# Editing a nanobody against an HPt domain-containing protein

Target, an HPt domain-containing protein from Eubacteriales: MTVEQVYKNMDSDYASVKDRLQNDALIEKFLIKFLADESYANIFKNLEAQNLEEAFRAAHTLKGVCQNLGLDRLYKSSYDVTEALRNGKNDVTSEMMEKLESDYDITVSSIRELQ

Starting nanobody, numbered sequentially along the chain: QVQLQESGGGLVQAGGSLRLSCAASGRSISTFALGWYRQAPGKEREFVATIDWDLETFYADSVKGRFTISRDNAKNTVYLQMNSLKPEDTAVYYCAANLVFNITPEDDDGKPGLYWGQGTQVTVSS

All structures here are computed, so every effect on binding is a prediction rather than a measurement.

## A33K/D52Q

With the starting nanobody as the reference, what is your call on A33K/D52Q: keep, cut or indifferent?

Result: Cut; predicted binding worsens greatly. In the reference, A33 in CDR1 rests against target F30, and D52 in CDR2 forms a salt bridge with target K29. The variant cannot be placed reliably on the target. Lysine may crowd the site, but neither edit is tested alone.

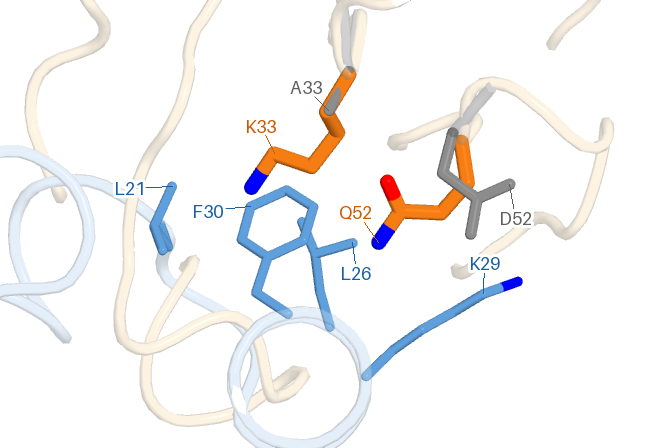
A33K/D52Q laid onto the earlier pose near target L21, L26, K29 and F30, with old side chains gray, new ones orange and target residues blue. Dashes in these pictures mark polar contacts in a single prediction; the text goes by what most predictions agree on, which may be fewer bonds.

## E56G/P105E

Would E56G/P105E be a gain or a loss for binding?

Result: Neither is predicted, so the reference stands. Glycine gives up the CDR2 salt bridge to target K29. In CDR3, E105 trades proline's packing for a salt bridge to target R57, while binder E106 loses its own, so the new pairing may merely replace the old.

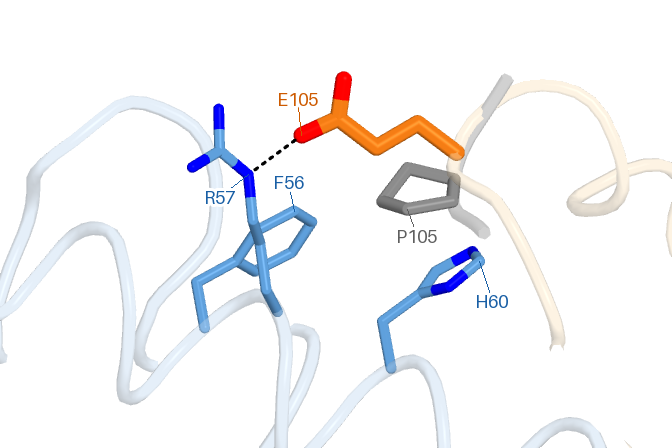
P105E beside target F56, R57 and H60.

## N98F/G113N

Relative to the reference, would N98F/G113N be expected to raise or lower binding?

Result: Raise it, most likely, and this variant becomes the reference. Both edits lie in CDR3. F98 lies against target L21, as asparagine did. N113 keeps glycine's backbone hydrogen bond to target N68 and adds packing and a side-chain hydrogen bond there. Either edit could be responsible.

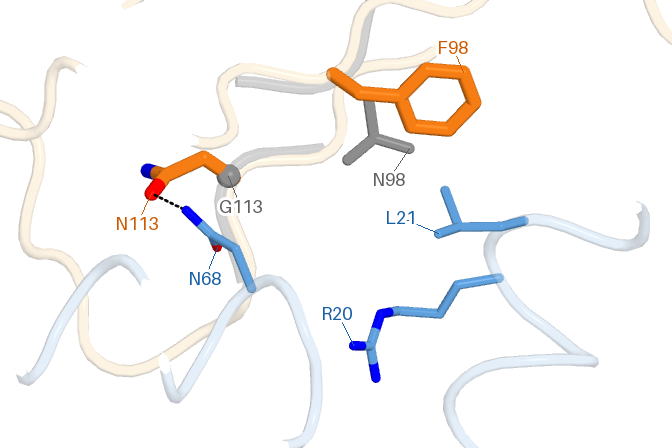
N98F/G113N with target R20, L21 and N68.

## N102D

Is the N102D variant a weaker or stronger partner for the target?

Result: Apparently neither, as modelled, and the edit is dropped. Neither residue at this CDR3 position touches the target consistently, which may explain why the added charge matters little.

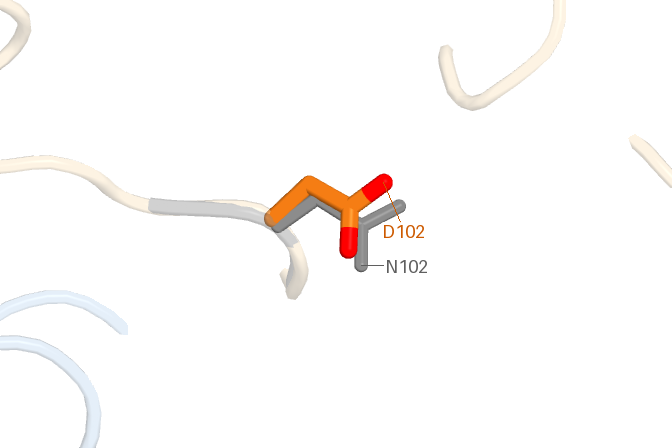
N102D, with no target residue close enough to draw.

## D52N/E56M

Is D52N/E56M likely to harm binding?

Result: Yes, it is predicted to be harmful, and the reference stands. Both CDR2 positions lose their salt bridges to target K29, although M56 still leans on it. Binder D54 also loses its pairing with target K33. Removing negative charge beside these lysines, with little new packing in return, plausibly explains the loss.

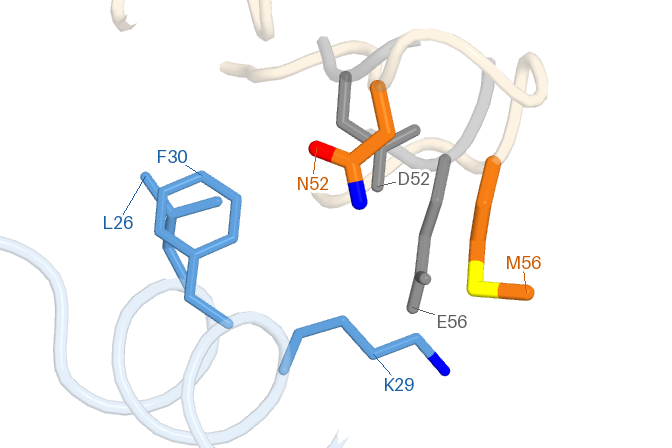
D52N/E56M near target L26, K29 and F30.

## F98T

How would binding shift if the binder took on F98T?

Result: It is not expected to shift, so F98 stays. Threonine only grazes target L21, where phenylalanine packs. The ring thus seems dispensable, suggesting that G113N supplies much of the earlier gain.

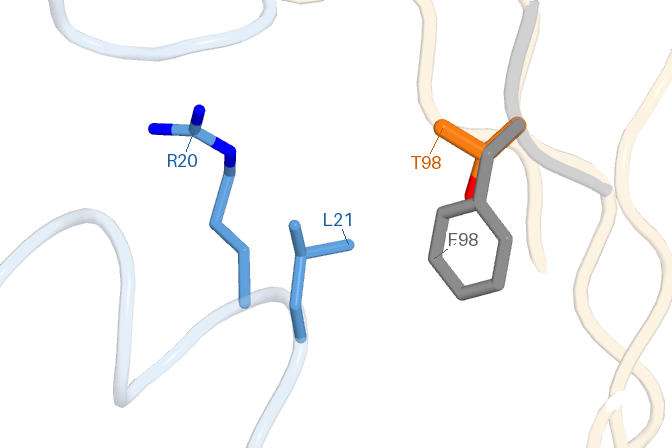
F98T beside target R20 and L21.

## P112Q

What is your call on P112Q: keep, cut or indifferent?

Result: Indifferent; predicted binding is flat, and P112 stays. Glutamine abandons this CDR3 proline's contacts with target R20 and Q67. Other changes in the loop may compensate: binder V100 gains a backbone hydrogen bond to target N68 as N113 loses one, and binder I103 reaches target V65.

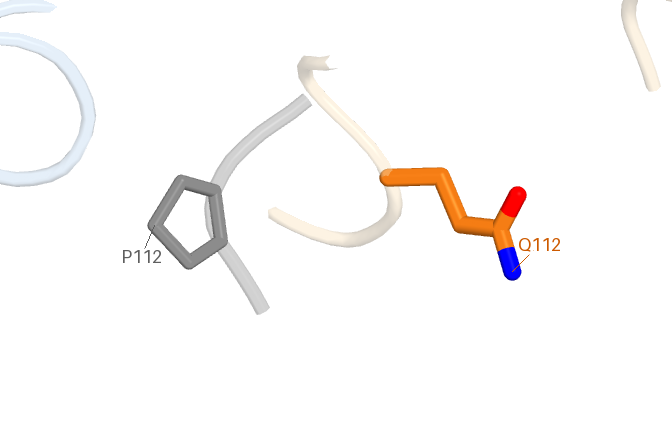
P112Q with the old binder laid onto the new pose and no target residue near enough to draw.

## F58V/L99R

Would F58V/L99R be a gain or a loss for binding?

Result: A predicted gain, and the variant becomes the reference. In CDR2, F58 touches target A25, L26 and K29, whereas valine touches only K29. In CDR3, position 99 keeps its backbone hydrogen bond to target N68. Binder D52 switches from target K29 to K33, which binder E56 also engages. A smaller residue may let CDR2 settle differently, but this variant cannot separate the edits.

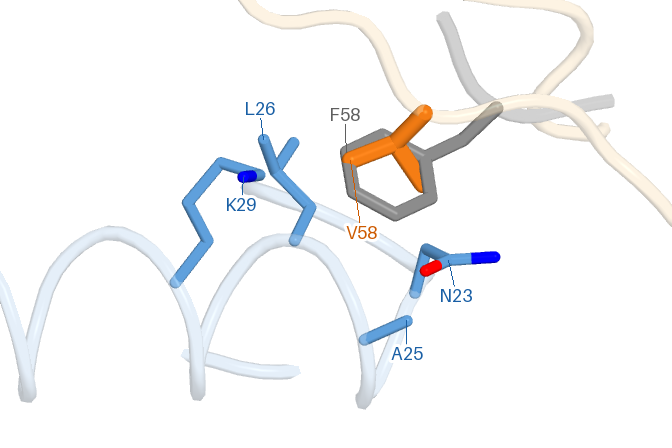
F58V with target N23, A25, L26 and K29.

## R99L

Would R99L be expected to raise or lower binding relative to the reference?

Result: Raise it, by prediction, making this the reference. Both residues bond to target N68 through the backbone, so direct contacts do not explain the preference, though binder D108 takes over from D109 at target H60 and K63. With leucine restored, F58V alone remains from the previous pair and earns the credit for that gain.

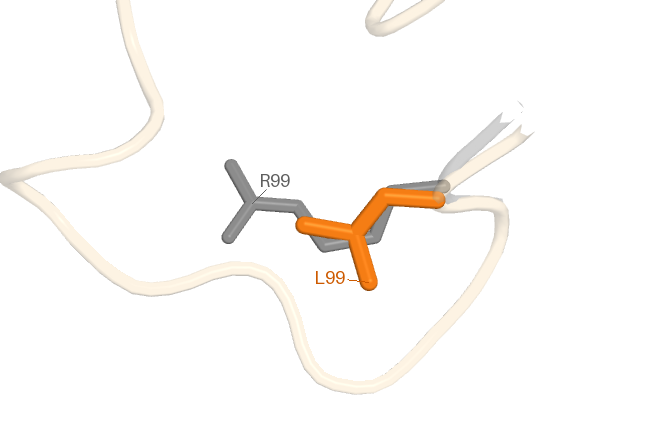
R99L, with no target residue close enough to show.

## A33V

Is the A33V variant a weaker or stronger partner?

Result: Far weaker, according to the prediction, so A33 stays. Valine still meets target F30, but binder D54, V58 and V100 lose contacts with target K33, K29 and N68, respectively. The branched side chain probably lacks room and displaces its neighbours, which would also fit the outcome of A33K/D52Q.

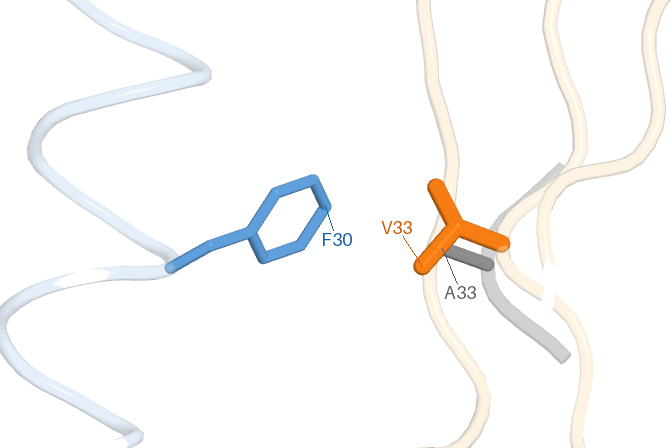
A33V against target F30.

## T104L

Is T104L likely to be harmful to binding?

Result: No, it is predicted to be neutral, and T104 stays. Both side chains at this CDR3 position only brush target H60, so leucine's extra hydrophobic surface probably has little to cover.

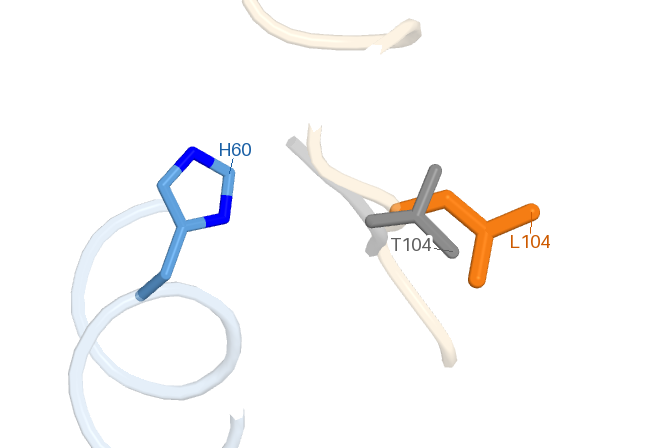
T104L near target H60.

## F101Y/N113T

How would binding shift with F101Y/N113T?

Result: It is expected to weaken, so the reference stands. In CDR3, F101 nestles among target K33, F34, D37, V65 and L69. Tyrosine adds hydrogen bonds to the target backbone at F30 and F34 but loses L69, while T113 keeps only the backbone bond to target N68. Burying a hydroxyl, losing asparagine's contacts or both could be costly.

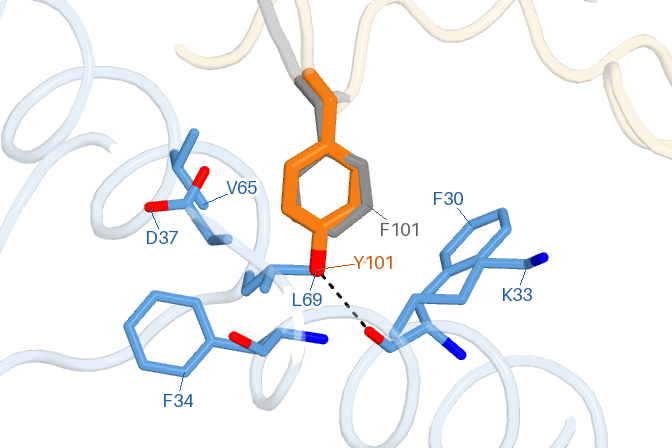
F101Y among target F30, K33, F34, D37, V65 and L69.

## G110D

Keep, cut or indifferent: what is your call on G110D?

Result: Indifferent; computed binding is about level, and G110 stays. Aspartate loses this CDR3 glycine's backbone hydrogen bond to target Q67, suggesting that the bond contributes little.

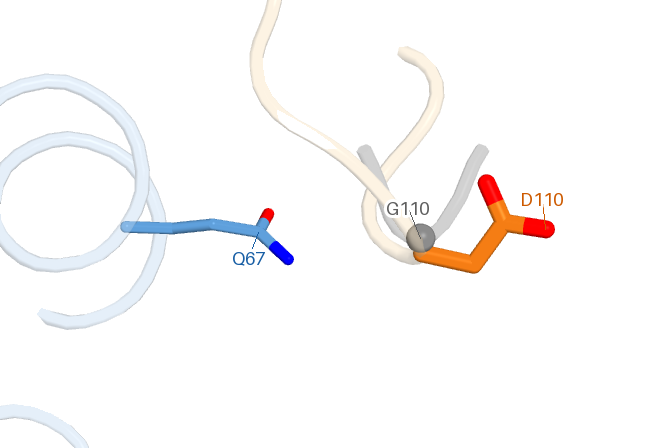
G110D beside target Q67.

## K111E/N113P

Would K111E/N113P be a gain or a loss?

Result: A loss in predicted binding, and both edits are dropped. K111 in CDR3 has only a glancing contact with target Q67 to lose. P113 still touches target N68 but forms no hydrogen bonds to it, and binder D108 lets go of target H60 and K63. Proline, lacking both a backbone NH and a polar side chain, is the likelier cause, though it is not tested alone.

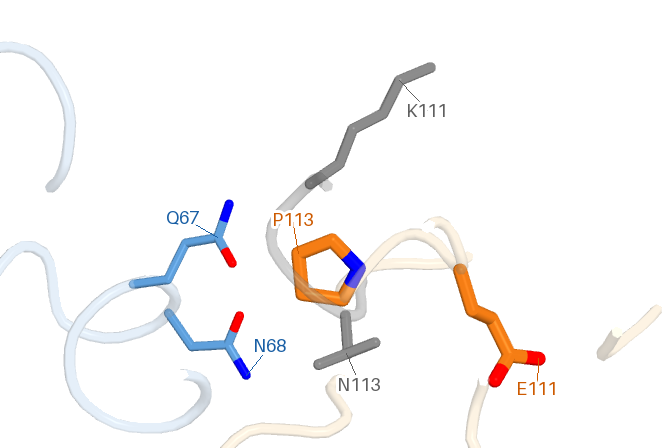
K111E/N113P near target Q67 and N68.

## D52L

Compared with the reference, would D52L be expected to raise or lower binding?

Result: Raise it, as modelled, and the variant becomes the reference. Leucine exchanges a salt bridge to target K33 for packing against target K29, F30 and K33. Lysines have long hydrocarbon stems, which together with the phenylalanine ring plausibly suit a nonpolar partner. The polar glutamine and asparagine in earlier variants would remove the charge without offering that fit.

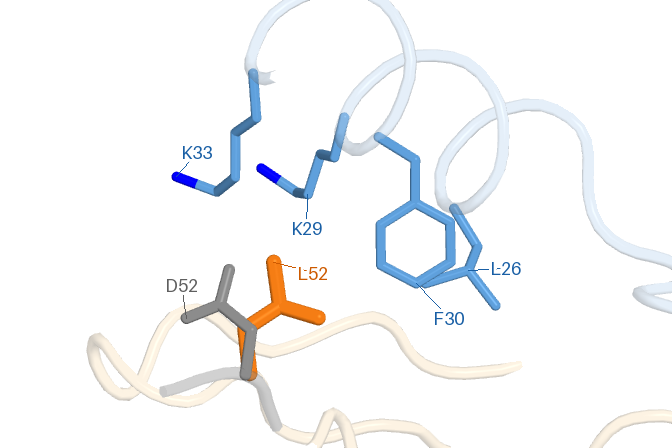
D52L with target L26, K29, F30 and K33.

## P105A

Is the P105A variant a weaker or stronger partner for the target?

Result: Neither, by prediction, so P105 stays. Alanine gives up proline's packing against target R57 and H60, and binder E106 loses its salt bridge to R57. As with E56G/P105E, this stretch of CDR3 appears tolerant.

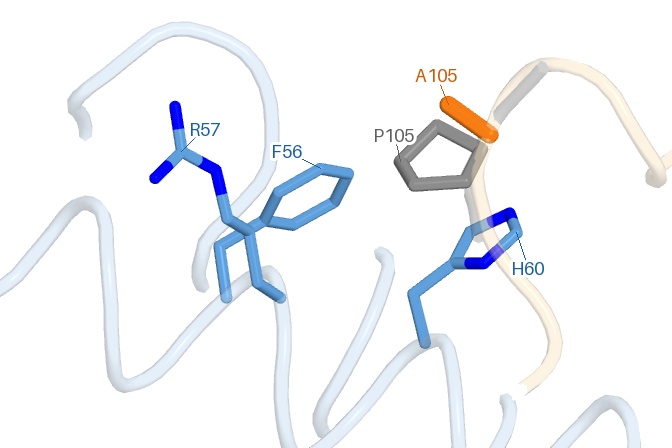
P105A beside target F56, R57 and H60.

## What this target wants from a binder

The best design is the D52L variant, which carries D52L/F58V/N98F/G113N relative to the start and is predicted to bind far better than the starting nanobody.

Its sequence: QVQLQESGGGLVQAGGSLRLSCAASGRSISTFALGWYRQAPGKEREFVATILWDLETVYADSVKGRFTISRDNAKNTVYLQMNSLKPEDTAVYYCAAFLVFNITPEDDDGKPNLYWGQGTQVTVSS

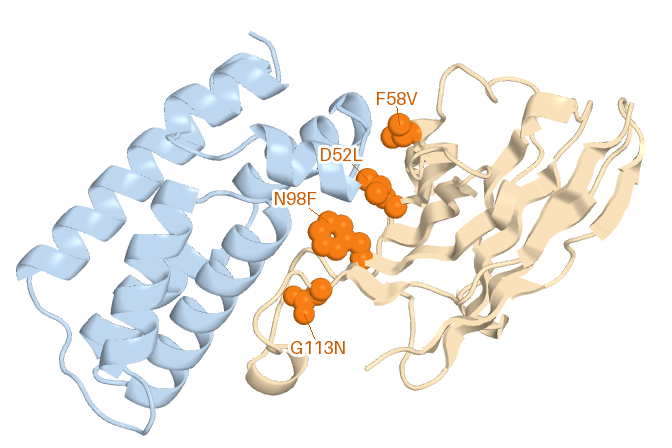
The final complex, with the target pale blue, the binder pale orange and the side chains of D52L/F58V/N98F/G113N as orange spheres.

Around target K29, F30 and K33, the predictions favor a tiny alanine at binder position 33, a nonpolar leucine at 52 and valine over phenylalanine at 58. Binder D54 and E56 supply acidic partners for the lysines, although the charge at 56 may be dispensable.

In CDR3, they favor leucine over arginine at 99 and designs that keep N113, which hydrogen-bonds to target N68, and F101, which sits against target F34, V65 and L69. Support for N113 and F101 comes only from paired edits. Binder positions 98, 102, 104, 105, 110 and 112 tolerate the single edits tried.

Above all, the predictions argue against extra bulk at binder position 33. They also discourage stripping CDR2 of negative charge without adding packing, or giving up the hydrogen bonds from binder N113 to target N68.